# Nanobody design against a TF-B3 domain-containing protein from Cannabis sativa

Target sequence: MMTNNINKVSDKVRKATMERAKELTSGSELDFPTFLKSMNPSNITEGFWLALPNDFCTKNLSKKDEIITLKDKRGNEYEAKYLAESRTLSNGWKSFARDHYLNDGDVLCFRLIQPLVFEGKNNESEINEGLS

Starting nanobody, numbered sequentially along the chain: QVQLQESGGGVVGPGGSLRLACAFSGRTSNLNTIAWFRQTPGEERDFVAAIVWDSGSPSYGDFVEGRFTITRDNAKNTVNLQMNFLKPEDTADYYCAALGYVDDDDYQDYWGQGTQVTVSS

Predicted structure:
């Protein structure tokens, strides 16, 4: 709850960060299949378990478990296991989340730039911006 | 709201076996996936295994290497993790977790309190 969630953001901050991310992703970033995902504790501290949007997965990803590549803006690559029936990233997502210091409420933009290759871009929440 | 309770942890020698159980109660109609994670002190949690509630389809972390089997029992509202050929590096707190849908873009997650597994000679 609030005592152990110094990294948790309010619903207002979460929503504002998502809206800001939507504004930033118009234009050329939409040349590829794209989705935005708001981080929550299970994605970043409580298991590194990332659920992906159902419609995106149905339209764009394999129906079988696959290894996917997560690429950041600097060209670093991370392999993550996509569990197709649960539509989650599991093994390997942890390294990406840690290296990018993801926090609750951060919004990532995922672009599927090649089969099995996502480019990820972090849009930090106002709480993190205020703290740094 | 779903409540999770792990059991079955304990001490076993190398090469031994343990069977963990995750019992869950409360509202289960929106459950999508039940999973096991493990954590050693000072480390982040690692994915062990998952099972899709409706289909029973399992998935495993790479380190499992065929040694663990996740199964479900819908009648008892339990998910079990059979762990065979245990190694000292399998020593950890094991947590059960559940992922439930809120809508296409949103999930709720639930966590248990953990059960300790110790593999020692």
């Amino acid at each position: 709850m609030m005592t152990n969630n110094i990294n948790k953001v309010s619903d207002k901050v979460r929503k504002a960060t998502m809206e800001r991310a939507k504004e930033l992703t118009s234009g050329s970033e939409l040349d590829f299949p794209t989705f935005l995902k708001s981080m929550n504790p299970s994605n970043i501290t409580e298991g590194f378990w990332l659920a992906l949007p159902n419609d995106f997965c149905t339209k764009n990803l394999s129906k079988k478990d696959e290894i996917i590549t997560l690429k950041d803006k600097r060209g670093n690559e991370y392999e993550a296991k996509y569990l197709a029936e649960s539509r989650t990233l599991s093994n390997g997502w942890k390294s990406f989340a840690r290296d990018h210091y993801l926090n609750d409420g951060d919004v990532l933009c995922f672009r599927l730039i090649q089969p099995l290759v996502f480019e990820g871009k972090n849009n930090e929440s106002e709480i993190n911006e205020g703290l740094s | 709201q779903v409540q999770l309770q792990e059991s079955g942890g304990g001490v076993v020698g190398p090469g031994g076996s343990l069977r963990l159980a995750c019992a869950f109660s409360g509202r289960t109609s929106n459950l999508n996936t039940i999973a096991w994670f493990r954590q050693t002190p000072g480390e982040e949690r690692d994915f062990v295994a998952a099972i899709v509630w409706d289909s029973g389809s399992p998935s495993y972390g790479d380190f499992v290497e065929g040694r663990f089997t996740i199964t479900r029992d819908n009648a008892k509202n339990t998910v079990n993790l059979q762990m065979n050929f245990l190694k000292p590096e399998d020593t950890a707190d094991y947590y059960c977790a559940a992922l439930g849908y809120v809508d296409d873009d949103d999930y709720q997650d639930y966590w248990g309190q953990g059960t300790q597994v110790t593999v020692s000679s």

All structures and effects on binding reported here were computed rather than measured.

## Trial 1: Y107F

The calculation was indifferent to Y107F in CDR3. Phenylalanine lay against target A51 as tyrosine had, suggesting that the hydroxyl contributed little. The starting design remained the template.

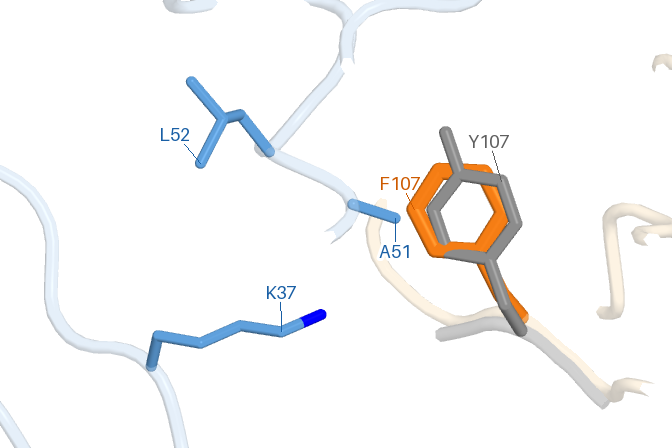
Y107F near target K37, A51 and L52, with the old side chain gray, the new one orange and target residues blue. Here and below, any dashes link polar atoms that lie close in one sampled model; the text counts only contacts that most of the models share.

## Trial 2: A35W

A35W in CDR1 was strongly disfavored by the calculation. Alanine had rested against target W49, whereas the variant could not be placed reliably. The space beside W49 was probably too small for another indole ring.

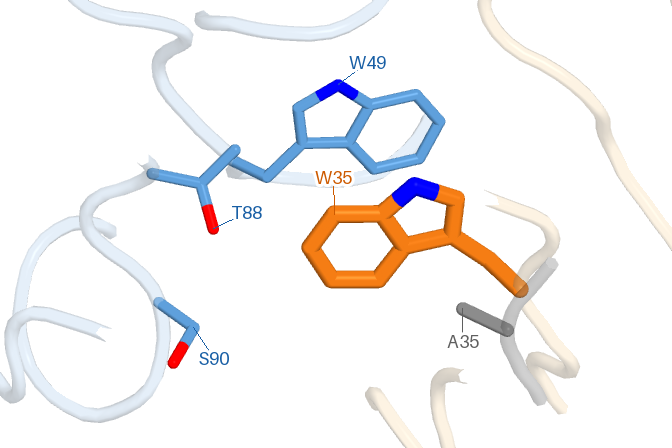
A35W with target W49, T88 and S90.

## Trial 3: L99R

The calculation favored L99R in CDR3, and this variant became the template. Arginine kept leucine's contact with target W49 and added hydrogen bonds to the W49 backbone and target T88. Its aliphatic stem and polar tip apparently suited an aromatic surface bordered by polar groups. Binder F47 and D62 also gained contact with target N91, although D62 lost its salt bridge to target K81.

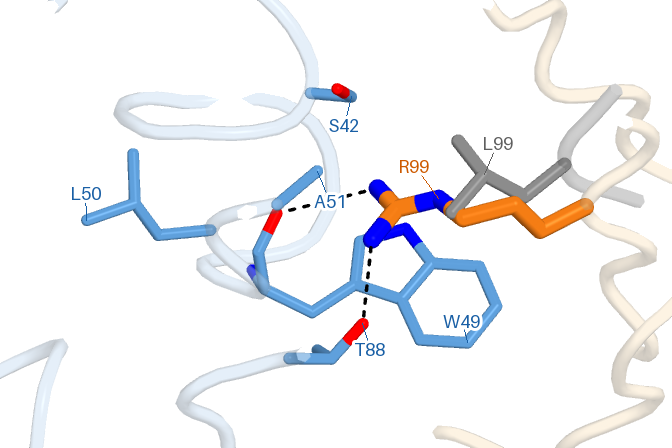
L99R with target S42, W49, A51 and T88.

## Trial 4: A98V + D104P + D105P + Y107R

Together, these CDR3 edits were disfavored, and the binder shifted on the target. The aspartates had hydrogen-bonded with target R87 and N54, but neither proline nor V98 held a lasting contact. R107 still met target A51 but lacked the bonds tyrosine made to target N40 and N43 in this template. The prolines may have distorted the loop, though no edit was isolated.

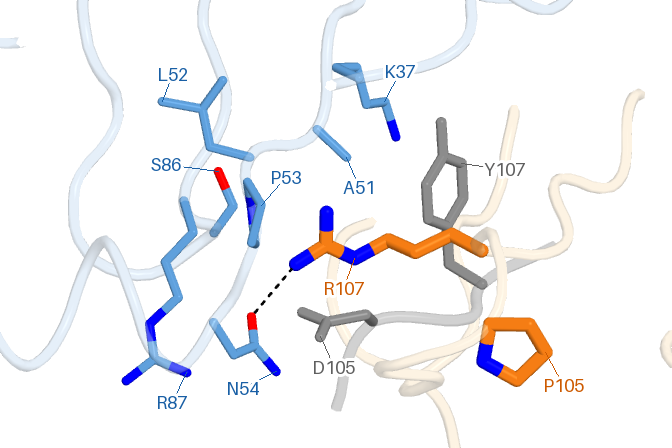
Y107R and D105P with target A51, P53, N54 and R87.

## Trial 5: T33L

T33L in CDR1 was disfavored by the calculation. Leucine pressed against target W49 and S86, which threonine had only grazed, but binder E44, R45 and D62 lost hydrogen bonds to target K94, E46 and N91, respectively. In this template, the local gain may have come at the framework's expense.

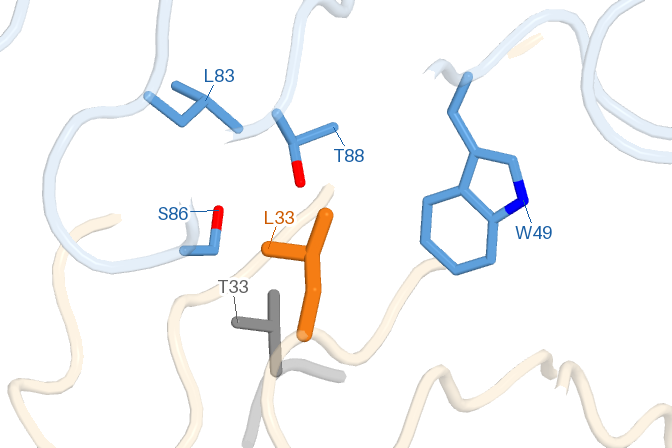
T33L with target W49, L83, S86 and T88.

## Trial 6: D105E

D105E in CDR3 was neither favored nor disfavored. The longer glutamate gave up a hydrogen bond to the target N54 backbone and drew away from target P53, suggesting that these contacts were dispensable. The template was kept.

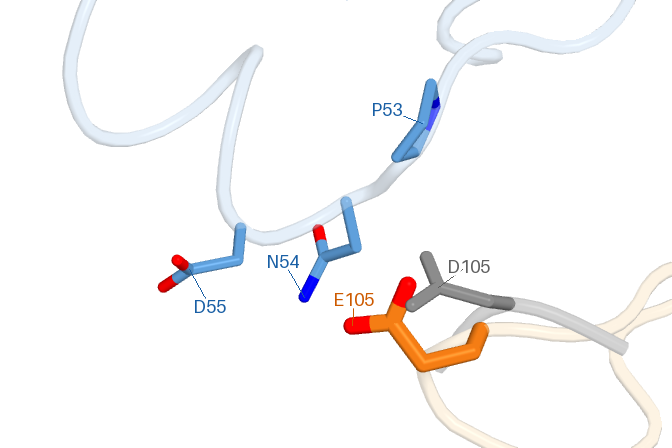
D105E with target P53, N54 and D55.

## Trial 7: T33I + A50Y + S57L + D109Y

The calculation disfavored this combination. The larger side chains added contact: I33 with target W49 and S86, Y50 with target L83 and S86, and L57 with target E85. However, Y109 lacked aspartate's hydrogen bond to target S42, and framework F47 left target S90 and N91. The collective bulk may have unseated the framework.

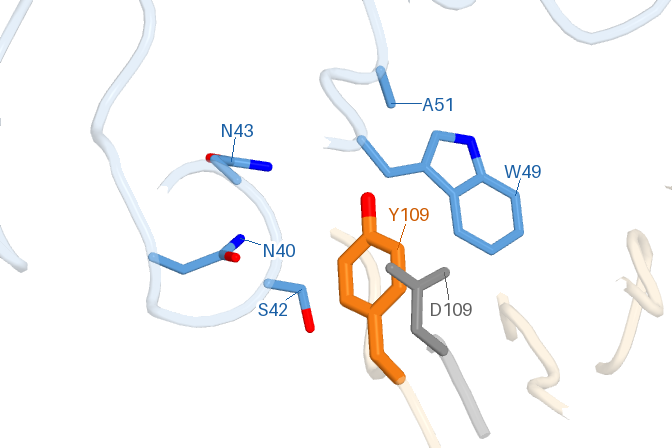
D109Y with target N40, S42, N43 and W49.

## Trial 8: L31I + V52A + D54N + P58N

This set was favored by the calculation and was carried forward as the template. In CDR2, binder N54 hydrogen-bonded to target E85, which aspartate had not engaged, and A52 kept valine's contact with it. Binder S55 and S57 gained bonds to target E85 and D65, respectively. N58 only brushed target K81, and CDR1 position 31 stayed off the interface. Removing a negative charge near E85 plausibly helped, but the edits shared the credit.

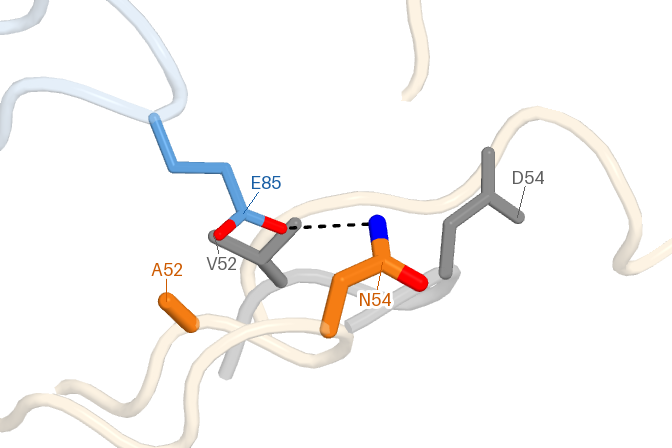
V52A and D54N with target E85.

## Trial 9: T33K

The calculation strongly disfavored T33K. Threonine had hydrogen-bonded to target S86 in the new template, while the lysine variant yielded no dependable complex. Burying a charge near target W49 and L83 was probably costly.

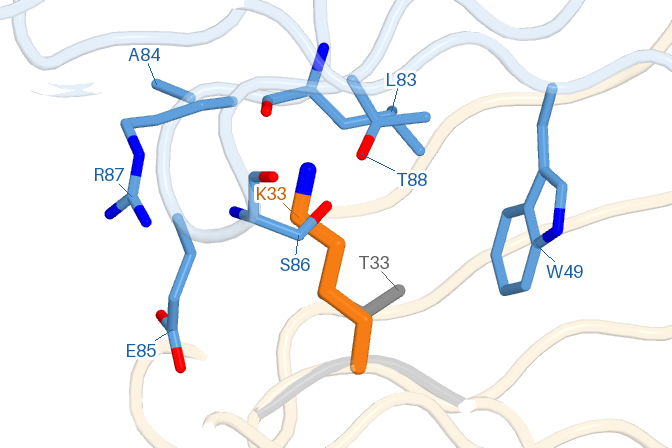
T33K overlaid on the earlier design's pose, with target W49, L83, S86 and T88.

## Trial 10: S57D + N58L + A97H + Y107R

These edits were heavily disfavored, leaving no reliable model of the complex. Binder S57 had hydrogen-bonded to target D65, so aspartate there risked repulsion, while histidine may have crowded target W49 where A97 had fitted. Neither explanation could be separated from the other edits.

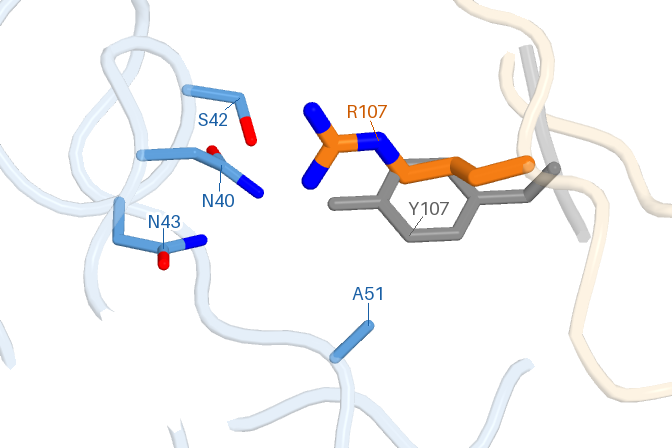
Y107R overlaid on the earlier design's pose, with target N40, S42, N43 and A51.

## Trial 11: N32R + N58E + R99W + D104W

The calculation strongly disfavored this group, and its placement was uncertain. The edits replaced binder N32, which lay against target E85 and S86, R99, which bonded to target T88, and D104, which bonded to target N54 and R87. Bulky tryptophans may have fitted poorly at these polar sites, though the cause was unresolved.

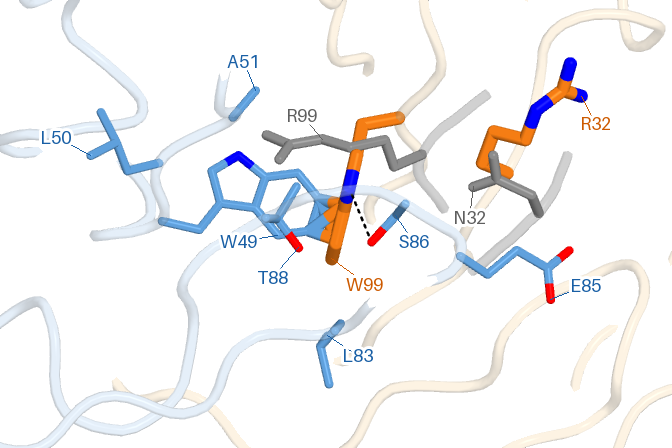
R99W and N32R with target W49, E85, S86 and T88.

## Trial 12: A52V

Reverting with A52V made no appreciable difference to the calculation, so the template kept alanine. Both residues touched target E85. Binder N54 lost its hydrogen bonds to E85 while binder S59 gained contact with target L83, suggesting that neither the alanine nor those bonds alone explained trial 8.

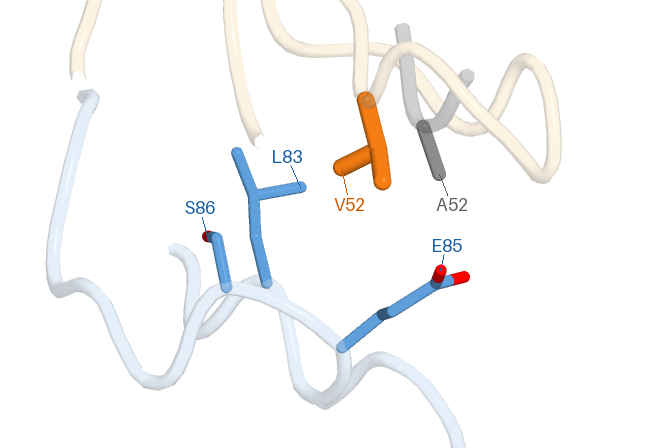
A52V with target L83, E85 and S86.

## Trial 13: S59Y

S59Y in CDR2 was disfavored. Tyrosine kept serine's contact with target K81 and also reached target L83, but binder D109 parted from target W49 and binder D105 from target P53. The ring may have disturbed the seating of CDR3, despite new hydrogen bonds from binder R99 and D109.

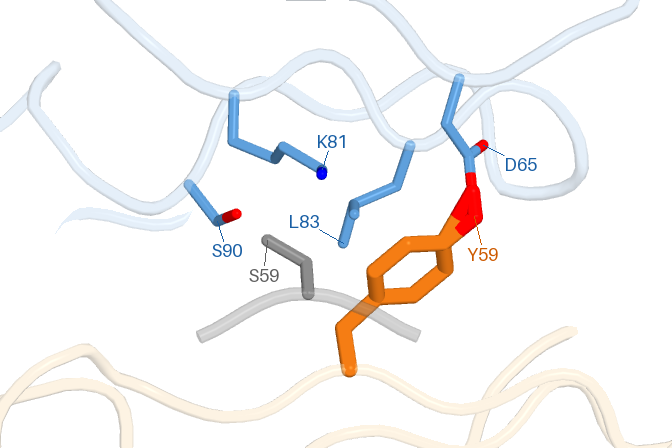
S59Y with target D65, K81, L83 and S90.

## Trial 14: Y107R

On its own, Y107R was disfavored by the calculation. Arginine retained the contact with target A51 and added hydrogen bonds to target N54 and the L52 and S86 backbones. Binder Y101 meanwhile lost its hold on S86, so arginine may have displaced a more useful interaction.

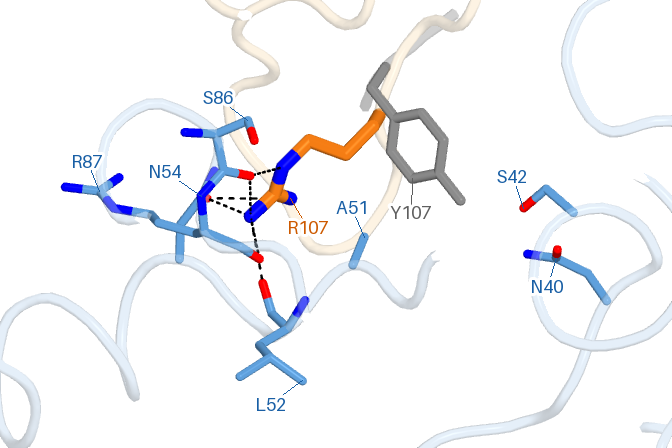
Y107R with target A51, L52, N54 and S86.

## Trial 15: N58D + Y101F + D105S + Y107A

The calculation rated this combination level with the template, which was retained. F101 stayed against target S86 and R87 without tyrosine's hydrogen bond, S105 exchanged target P53 and N54 for K37, and A107 scarcely reached target A51. New bonds from binder D58 to target K81, and from binder D104 to target N54 and D55, may have compensated.

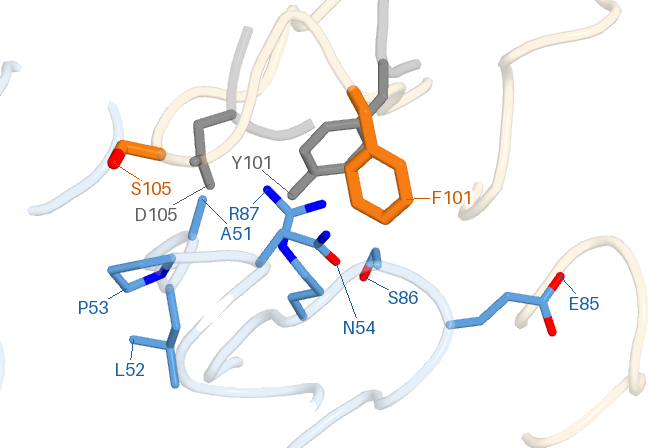
Y101F and D105S with target P53, N54, S86 and R87.

## Trial 16: T33R + W53V + Y101F + D109F

This variant was strongly disfavored and gave no trustworthy pose. Binder T33 and Y101 had hydrogen-bonded to target S86, and D109 to target W49, while W53 had only skimmed target E85. A charge at position 33 was a plausible cause, given T33K, but was not isolated here.

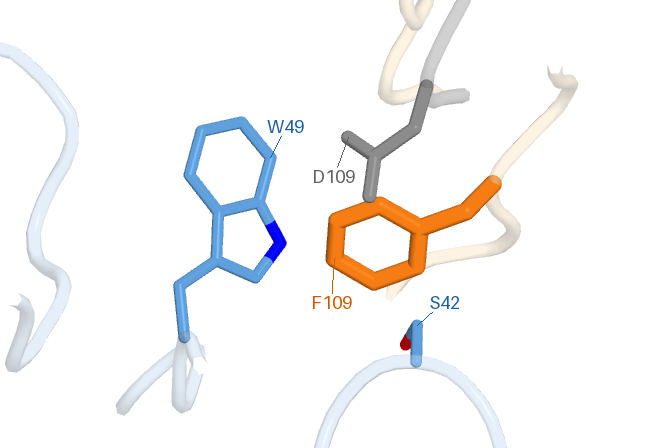
D109F with target S42 and W49.

## Trial 17: T33L

On this template, the calculation favored T33L, and it was kept. Leucine traded threonine's hydrogen bond to target S86 for close contact with target W49, L83, S86 and T88. Unlike in trial 5, it reached L83 and T88 and cost no framework bonds. The templates differed only by the edits of trial 8, which presumably let leucine settle into this partly hydrophobic site.

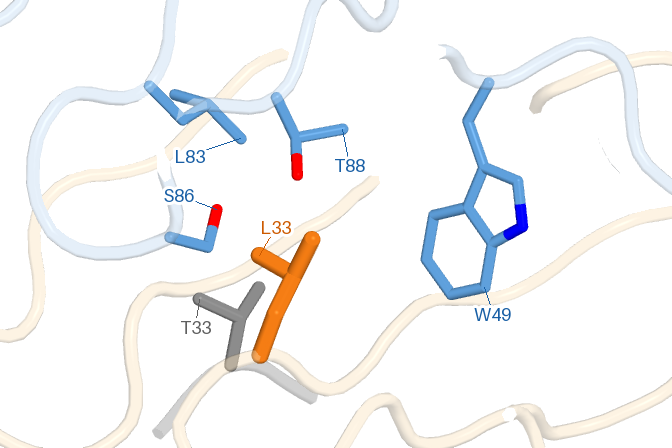
T33L with target W49, L83, S86 and T88.

## The final design

The best design overall carried L31I + T33L + V52A + D54N + P58N + L99R. The calculation strongly favored it over the start, although its predicted interface was only moderately confident.

Final sequence: QVQLQESGGGVVGPGGSLRLACAFSGRTSNINLIAWFRQTPGEERDFVAAIAWNSGSNSYGDFVEGRFTITRDNAKNTVNLQMNFLKPEDTADYYCAARGYVDDDDYQDYWGQGTQVTVSS

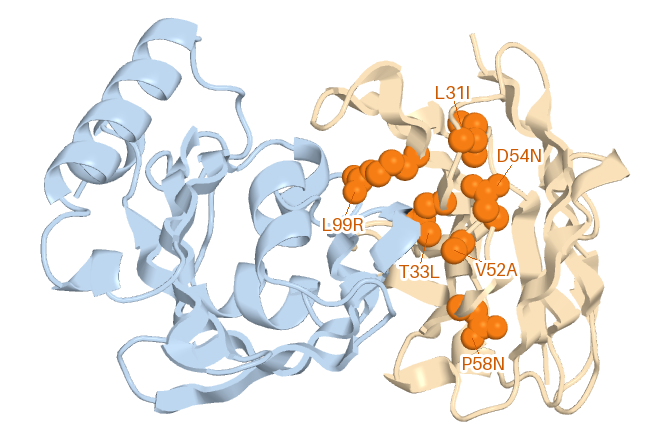
The final complex, with the target pale blue, the binder pale orange and side chains differing from the start as orange spheres.

## What the target wants from a binder

The predictions favored a close fit around target W49, supplied by binder L33, A35, F37, A97, R99 and D109. Position 35 appeared to need a small side chain, and position 99 suited arginine, which also reached target T88. Position 33 benefited from leucine only after the trial 8 edits.

Around this core, the favored design presented neutral polar residues to the target's acids: binder N54 and S55 to E85, and S57 to D65. Framework E44 and D46 supplied negative charge to the target helix bearing K94 and R98, while F47 covered target S90 and N91. Binder Y101 lay against target S86 and R87. Conservative changes were tolerated at binder positions 52, 105 and 107.

The predictions argued against tryptophan at binder position 35, lysine at 33, tyrosine at 59 and arginine at 107. Added contacts were often disfavored when established ones elsewhere gave way, and an edit's predicted value could reverse with its template.